Designing a minibinder for a metal-sensitive transcriptional regulator

A methionine, with its flexible, greasy side chain, sits midway along the mostly helical site on this target, a metal-sensitive transcriptional regulator from Bacillota. The starting binder, 77 residues long, covers the site chiefly with its first and third helices.

Target sequence: MIDKEKMSHELKNRLNRIEGQVRGVHKLIDNQATCEDVLIQLAAIKAAVEQVGMKVLGCYMADAVAAQVQQGQDPTSSIDQAIKLLGRLG

Starting binder: MSKEELVEKLKKLYLKLAKKLTKRFRKTLKDDPIFSKAMSDEKIEKMVEEFKKQAEELGKELLESMIKTLEEVIEKN

Predicted structure:
């Protein structure tokens, strides 16, 4: 059984780091940082948000696979279809 | 289906996801004039490489967590 409390805690930790990165942009603007410095930090925030998305999607896929296995179902075709779909999305 | 076969397919899935997200992140920075005009190609590739490392590490963490869960489910059934 997947531990939802541990997953939630790890997701919230990542979001806390993102909150700190946003505060970092406030400081850059207050310190009259260059447009490049601000944009680099914003790109870093975008990267961090995408990593949270990967973790959420990964957890959903893991939950689906675990449920299928626990019910005696074979998740192989569903996993193969997901891999194939990801390869087609450019 | 054996546990080893399931683990290998899950590894492929998480690696494909990490690669797809890395490709999208690179495209976002290189194709958007807001980022591509303000940042050198060298800085963009450095950020993309860091993104790739983090995505691959996250994929490993997800796989490890899933292996532990599957072992518990299989052993109880």
């Amino acid at each position: 059984m997947i531990d939802k409390e541990k997953m939630s805690h790890e997701l919230k930790n990542r979001l806390n780091r993102i909150e700190g990165q946003v505060r970092g942009v406030h400081k850059l603007i207050d310190n009259q940082a260059t447009c490049e410095d601000v944009l680099i930090q914003l790109a870093a925030i975008k990267a961090a948000v995408e990593q949270v998305g990967m973790k959420v999607l990964g957890c959903y896929m893991a939950d689906a696979v675990a449920a299928q296995v626990q019910q005696g179902q074979d998740p192989t075709s569903s996993i193969d279809q997901a891999i194939k779909l990801l390869g087609r999305l450019g | 289906m054996s546990k080893e076969e399931l683990v290998e397919k899950l590894k492929k899935l998480y690696l494909k996801l990490a690669k797809k997200l890395t490709k999208r992140f690179r495209k976002t920075l290189k194709d958007d004039p807001i980022f591509s005009k303000a940042m050198s190609d060298e800085k963009i590739e450095k950020m993309v490489e860091e993104f790739k490392k983090q995505a691959e590490e996250l994929g490993k963490e997800l796989l490890e967590s899933m292996i532990k869960t599957l072992e518990e489910v299989i052993e109880k059934n």

All structures and outcomes here come from computation, and none was measured by experiment. Each step makes substitutions in the incumbent, the best binder so far, and is compared with it.

1. Q: Binder Phe51, in helix 3, lies against target Ala47, Glu50 and Gln51. What does phenylalanine 51 to asparagine do to predicted affinity? A: It lowers it sharply, and the starting design stays. The variant has no reliable pose, probably because a small polar amide cannot replace the ring's broad contact.

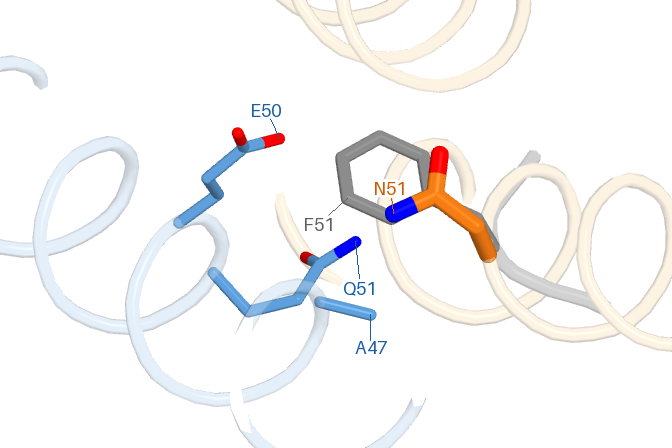
Phenylalanine 51 to asparagine, overlaid on the starting pose, with the old side chain gray, the new one orange and target Ala47, Glu50 and Gln51 blue. The close-ups each come from a single predicted structure, whose polar contacts are dashed; some don't hold up in repeat predictions, and the text doesn't count them.

2. Q: In helix 1, binder Leu17 touches target Met54, Leu57 and Leu86, and Thr28 touches target Lys46. Do leucine 17 to methionine and threonine 28 to serine, together with phenylalanine 51 to asparagine, reduce predicted affinity? A: No, it seems to increase, and all three are carried forward. Met17 also reaches target Gly58 and Met61, Ser28 hydrogen-bonds to target Lys46, and Asn51 makes only faint contact. The helix 1 pair apparently compensates for the lost ring, though their shares cannot be separated.

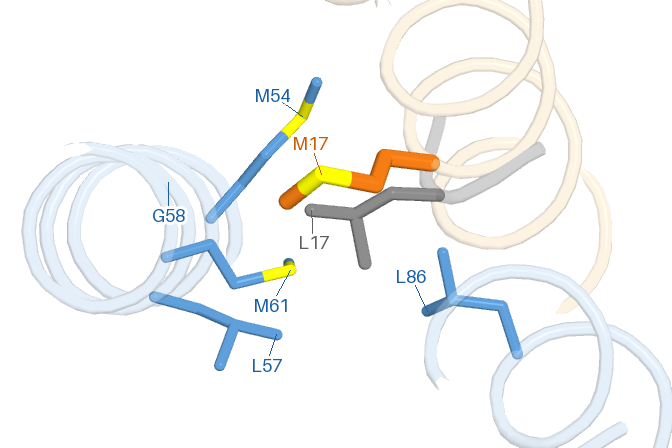
Leucine 17 to methionine, with target Met54, Leu57, Gly58, Met61 and Leu86.

3. Q: The binder's terminal Asn77 grazes target Gln70. How does asparagine 77 to leucine compare with the incumbent in modelled affinity? A: It matches closely and is not kept. Leucine only brushes target Val69 and Gln70, probably burying too little surface to matter.

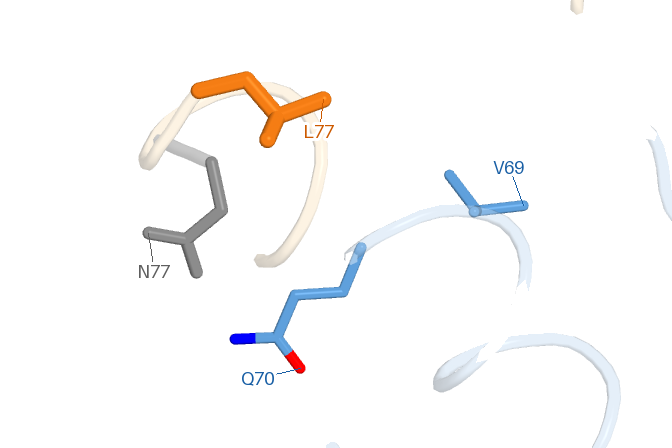
Asparagine 77 to leucine, with target Val69 and Gln70.

4. Q: Binder Met17 fills the patch around target Leu57 and Met61, and Arg24 hydrogen-bonds to the backbone of target Leu89. What do methionine 17 to glutamine and arginine 24 to aspartate do to expected affinity? A: They lower it greatly and are dropped. No dependable pose emerges. Glutamine brings polarity to a greasy patch and aspartate cannot donate arginine's hydrogen bond, so either could be responsible.

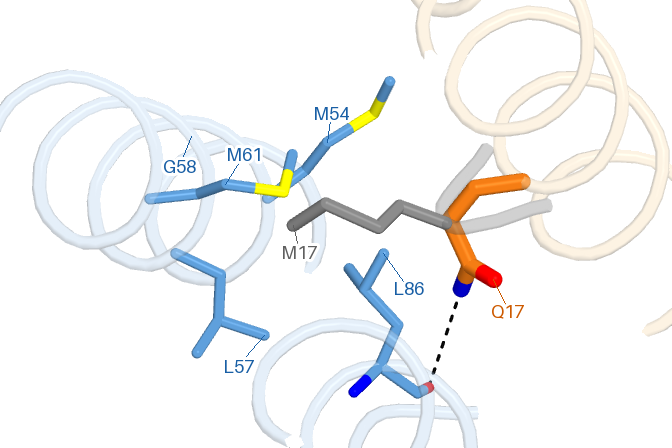
Methionine 17 to glutamine, with target Met54, Leu57, Met61 and Leu86.

5. Q: Binder Leu21, in helix 1, rests on target Glu50, Gln51 and Met54. Does leucine 21 to phenylalanine reduce predicted affinity? A: No, it seems to rise, giving a new incumbent. The ring keeps target Glu50 and Met54 and trades Gln51 for Gly53 and Leu57. Glycine has no side chain, so it plausibly leaves a hollow that a flat ring can cover.

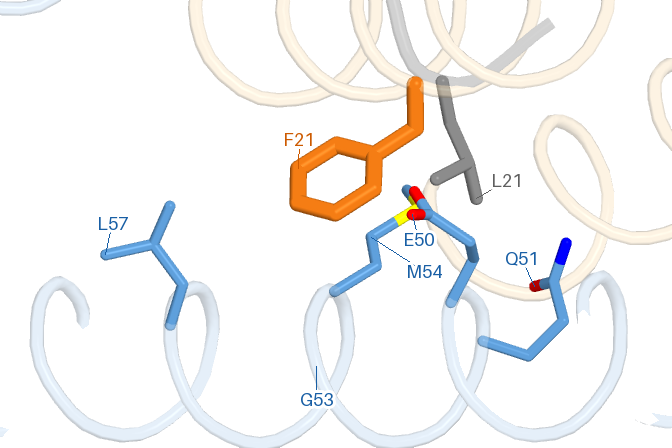
Leucine 21 to phenylalanine, with target Glu50, Gly53, Met54 and Leu57.

6. Q: Binder Leu13, in helix 1, nestles among target Met61, Ala82 and Ile83. How does leucine 13 to lysine compare in computed affinity? A: It falls far short and is discarded. Lysine turns toward target Ile79 and forms a salt bridge with Asp80, while binder Lys9 loses its own bridge to that aspartate. The likely cost is a vacated hydrophobic patch with no net gain in charge pairing.

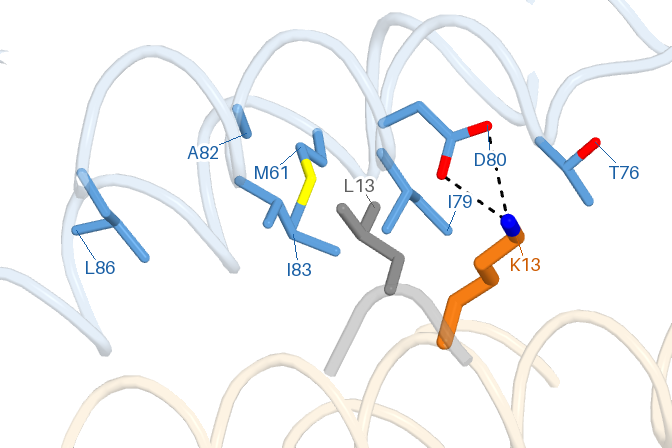
Leucine 13 to lysine, with target Met61, Ile79, Asp80, Ala82 and Ile83.

7. Q: Binder Leu62, in helix 3, covers target Gly58. What does leucine 62 to lysine do to predicted affinity? A: It lowers it, so leucine stays. Lysine merely skims target Met7, Lys55 and Cys59. It probably gives up a close nonpolar fit while bringing its positive charge near that of Lys55.

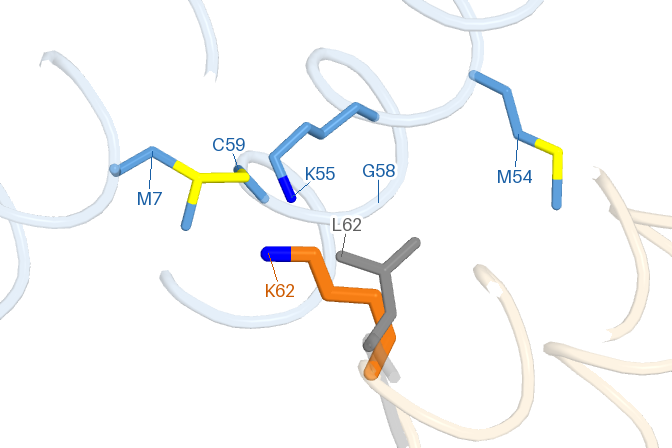
Leucine 62 to lysine, with target Met7, Lys55, Gly58 and Cys59.

8. Q: Binder Phe25, in helix 1, leans on target Lys46 and Ala47. Does phenylalanine 25 to methionine reduce modelled affinity? A: Yes, it seems to drop steeply, and the incumbent stands. No pose can be trusted. Methionine is also hydrophobic, which suggests that the ring's rigid, flat shape matters here.

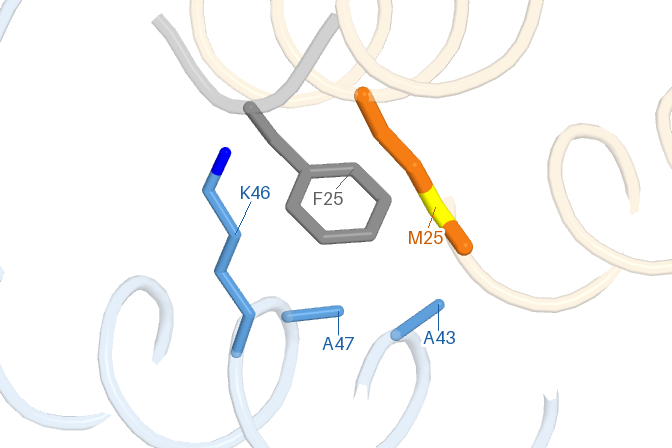
Phenylalanine 25 to methionine, with target Ala43, Lys46 and Ala47.

9. Q: Binder Leu13 sits by target Met61, Ala82 and Ile83, and Met66, in helix 3, spans target Ala62, Val65 and Ala66. How does leucine 13 to lysine with methionine 66 to leucine compare in expected affinity? A: It falls well below the incumbent and is set aside. Lys13 again takes target Asp80 from binder Lys9, and Leu66 loses target Ala66. Step 6 suggests that the lysine is enough to explain the drop.

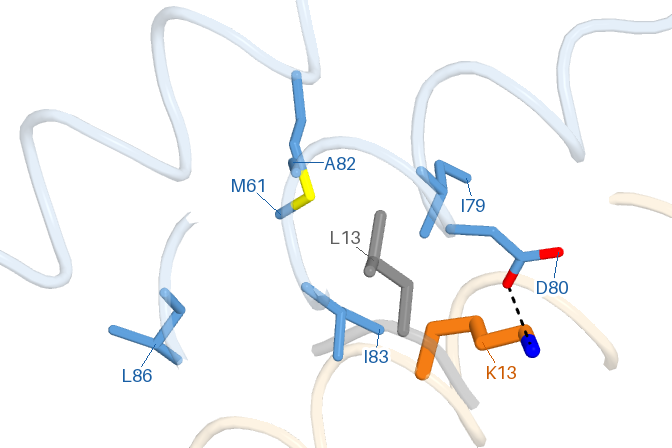
Leucine 13 to lysine, with target Met61, Ile79, Asp80 and Ile83.

10. Q: Binder Leu29, in helix 1, touches target Ala43, and Met66 lies along target Ala62, Val65 and Ala66. What do leucine 29 to alanine and methionine 66 to phenylalanine do to predicted affinity? A: They lower it greatly, and neither is kept. Ala29 has no lasting target contact, and Phe66 loses target Ala66. A gap at 29 or awkward bulk at 66 could be the cause.

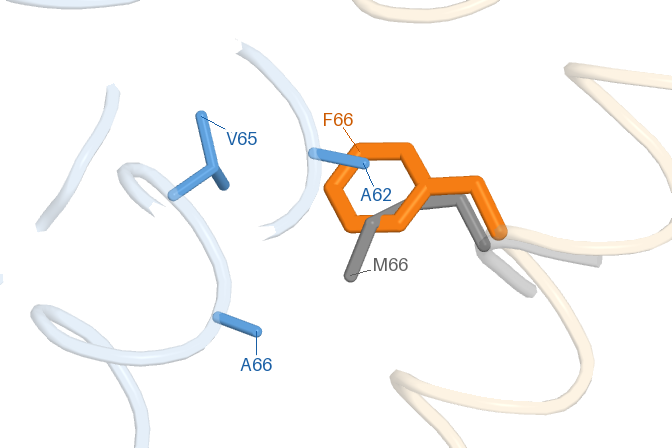
Methionine 66 to phenylalanine, with target Ala62, Val65 and Ala66.

11. Q: Binder Phe25 meets target Lys46 and Ala47, and Leu58, in helix 3, meets target Met54 and Lys55. Do phenylalanine 25 to tyrosine and leucine 58 to isoleucine reduce computed affinity? A: No, it seems to increase, and both enter the incumbent. Tyr25 keeps the ring's contacts and adds a hydrogen bond to the backbone of target Ala43. Ile58 extends its reach to target Arg14 and Gln51. Each preserves a nonpolar fit while adding to it, so either may contribute.

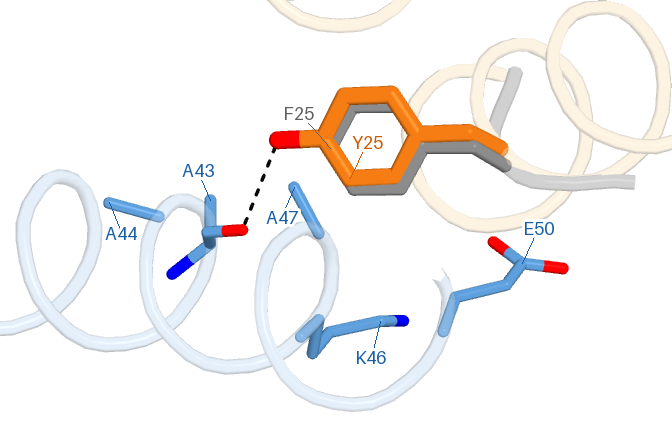
Phenylalanine 25 to tyrosine, with target Ala43, Lys46 and Ala47.

12. Q: Binder Tyr14, in helix 1, lightly touches target Met54, Gly58 and Ala62, while Met66 covers target Ala62, Val65 and Ala66. How does tyrosine 14 to phenylalanine with methionine 66 to serine compare in predicted affinity? A: It is about level and is not adopted. Phe14 settles on target Gly58, and Ser66 hardly reaches target Ala62. Either Met66 contributes little or the two changes offset each other.

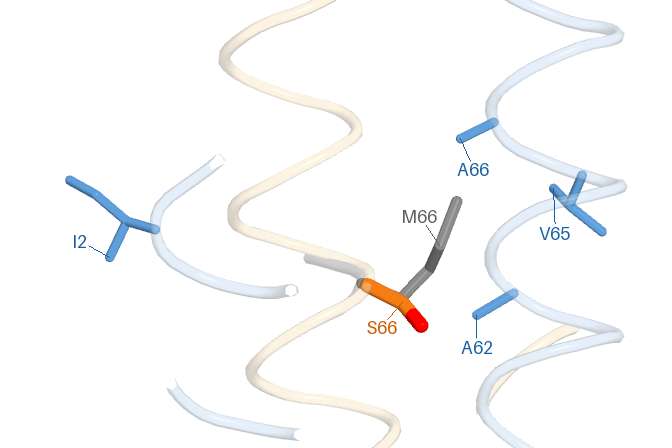
Methionine 66 to serine, with target Ala62, Val65 and Ala66.

13. Q: Binder Ser28 hydrogen-bonds to target Lys46. In helix 3, Gln54 touches target Gln51, and Val73 touches target Val69 and Gln70. What do serine 28 to lysine, glutamine 54 to glutamate and valine 73 to leucine do to modelled affinity? A: They lower it sharply, and all are dropped. Glu54 forms salt bridges with target Arg14 and Arg17, and Leu73 adds target Ala66, but Lys28 puts a positive charge beside target Lys46. That repulsion, replacing a hydrogen bond, is the likeliest cause, though it is not tested alone.

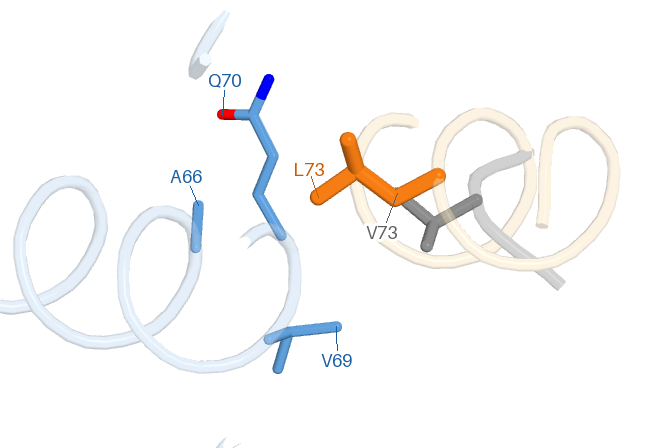
Valine 73 to leucine, with target Ala66, Val69 and Gln70.

14. Q: Binder Tyr25 lies on target Lys46 and Ala47 and bonds to the Ala43 backbone, while binder Leu29 touches that same Ala43. Do tyrosine 25 to glutamine and leucine 29 to isoleucine reduce expected affinity? A: Yes, it seems to decrease, so the incumbent remains. Gln25 hydrogen-bonds to target Glu50 and the Ala47 backbone, and Ile29 loses steady contact. The new polar bonds apparently cannot repay the nonpolar contact lost at these positions.

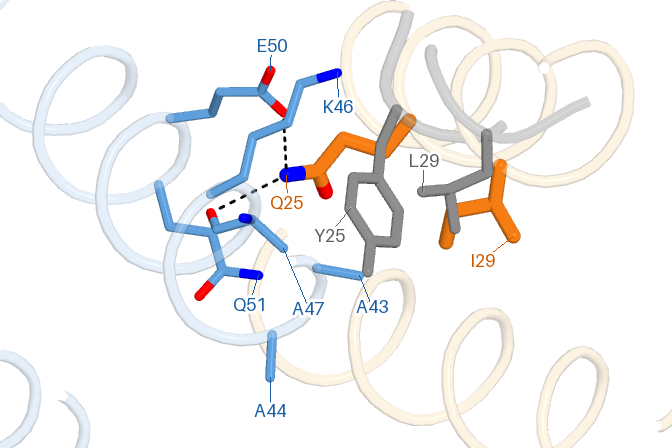
Tyrosine 25 to glutamine and leucine 29 to isoleucine, with target Ala43, Lys46, Ala47 and Glu50.

15. Q: Binder Met66 spans target Ala62, Val65 and Ala66, and nearby Thr69 touches target Met1 and hydrogen-bonds to its backbone. How does methionine 66 to serine with threonine 69 to arginine compare in computed affinity? A: It matches closely and is not kept. Ser66 just grazes target Ala62, and Arg69 leaves target Met1 for Ala66. Together with step 12, this suggests that this part of helix 3 is forgiving.

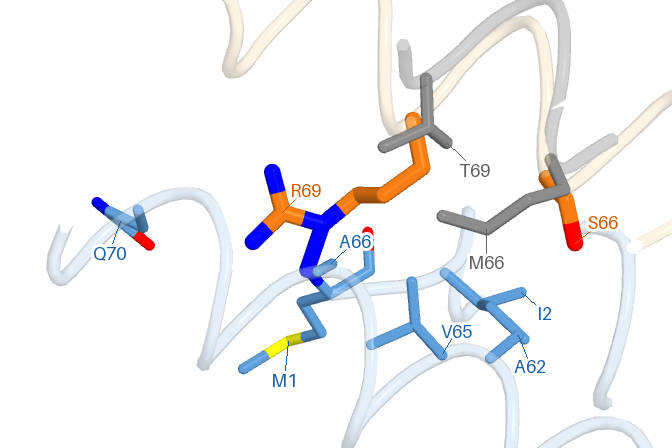
Threonine 69 to arginine and methionine 66 to serine, with target Met1, Ala62, Val65 and Ala66.

16. Q: Binder Lys37, in helix 2, has no consistent target contact. What does lysine 37 to glycine do to predicted affinity? A: Nothing meaningful, and lysine stays. Glycine makes no steady contact either, so the position probably lies outside the interface.

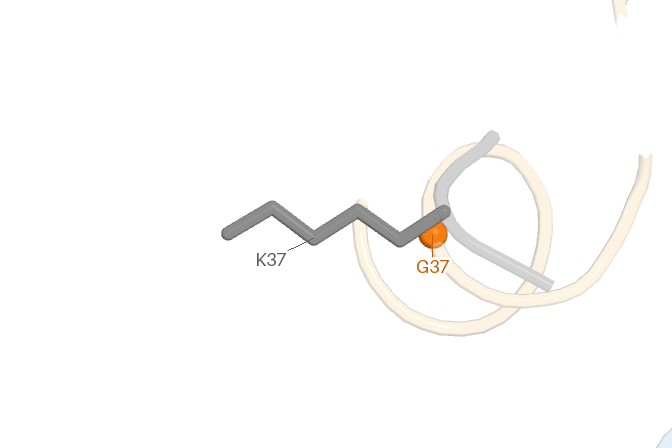
Lysine 37 to glycine, with no target residue near enough to draw.

17. Q: Binder Ala55, in helix 3, brushes target Met54. Does alanine 55 to glutamine reduce modelled affinity? A: No, it seems steady, and the incumbent is unchanged. Glutamine rests against target Gln51 and Met54, but the contacts do not explain why this brings no gain.

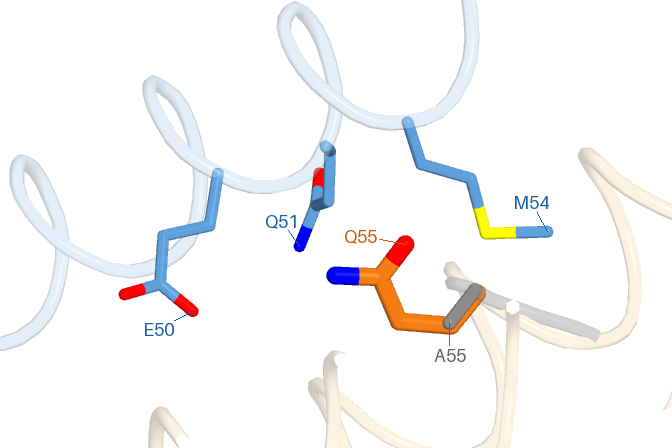
Alanine 55 to glutamine, with target Glu50, Gln51 and Met54.

18. Q: In helix 1, binder Leu6 touches target Pro75, while Lys11 has no stable target contact. How does leucine 6 to isoleucine with lysine 11 to arginine compare in predicted affinity? A: It is about the same and is not carried forward. Ile6 still meets target Pro75 and Arg11 remains unengaged, as might be expected when both substitutions preserve their chemistry.

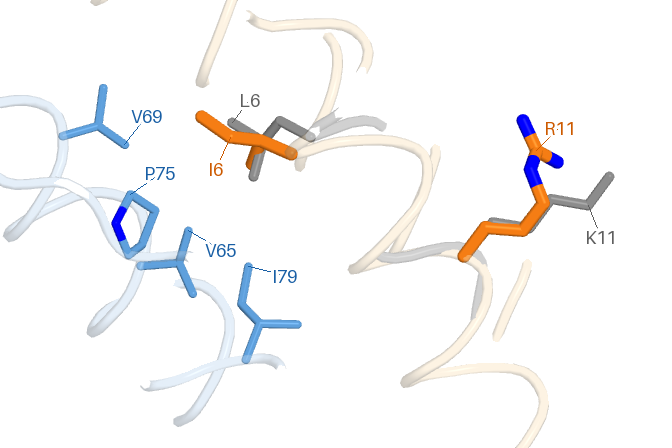
Leucine 6 to isoleucine and lysine 11 to arginine, with target Val65, Val69, Pro75 and Ile79.

The best design overall is the incumbent from step 11, which is predicted to bind far better than the start, with a confidently modelled interface. It carries Met17, Phe21, Tyr25, Ser28, Asn51 and Ile58.

Final binder: MSKEELVEKLKKLYLKMAKKFTKRYRKSLKDDPIFSKAMSDEKIEKMVEENKKQAEEIGKELLESMIKTLEEVIEKN

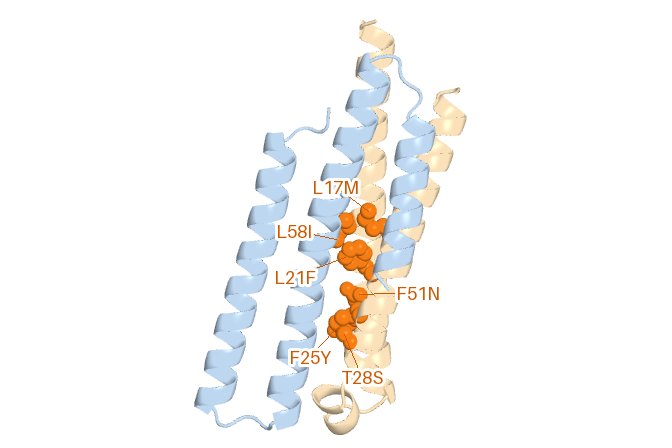
The whole final complex, with the target pale blue, the binder pale orange and side chains that differ from the start as orange spheres.

The predictions favor a continuous hydrophobic stripe along binder helix 1. That means leucine at 13 against target Met61, Ala82 and Ile83, methionine at 17 over target Met54 and Leu57, phenylalanine at 21 over target Gly53, and an aromatic ring at 25 against target Lys46 and Ala47. In helix 3, they favor nonpolar side chains at 58 and 62, facing target Met54 and Gly58. Asparagine at 51 is supported only in company with Met17 and Ser28.

Polar contacts in the favored design supplement this packing: binder Lys9 pairs with target Asp80, Ser28 with target Lys46, and Arg24 and Tyr25 with the target's backbone. Binder positions 37, 55 and 77 appear to offer little leverage, and 66 seems to tolerate serine.

The predictions argue against lysine at binder positions 13 or 62 and against losing the ring at 25. Less certainly, since these changes came in combinations, they discourage a polar residue at 17, a negative charge at 24, a positive charge at 28 and replacing Leu29. A new salt bridge or hydrogen bond is not expected to rescue a design that gives up the hydrophobic fit.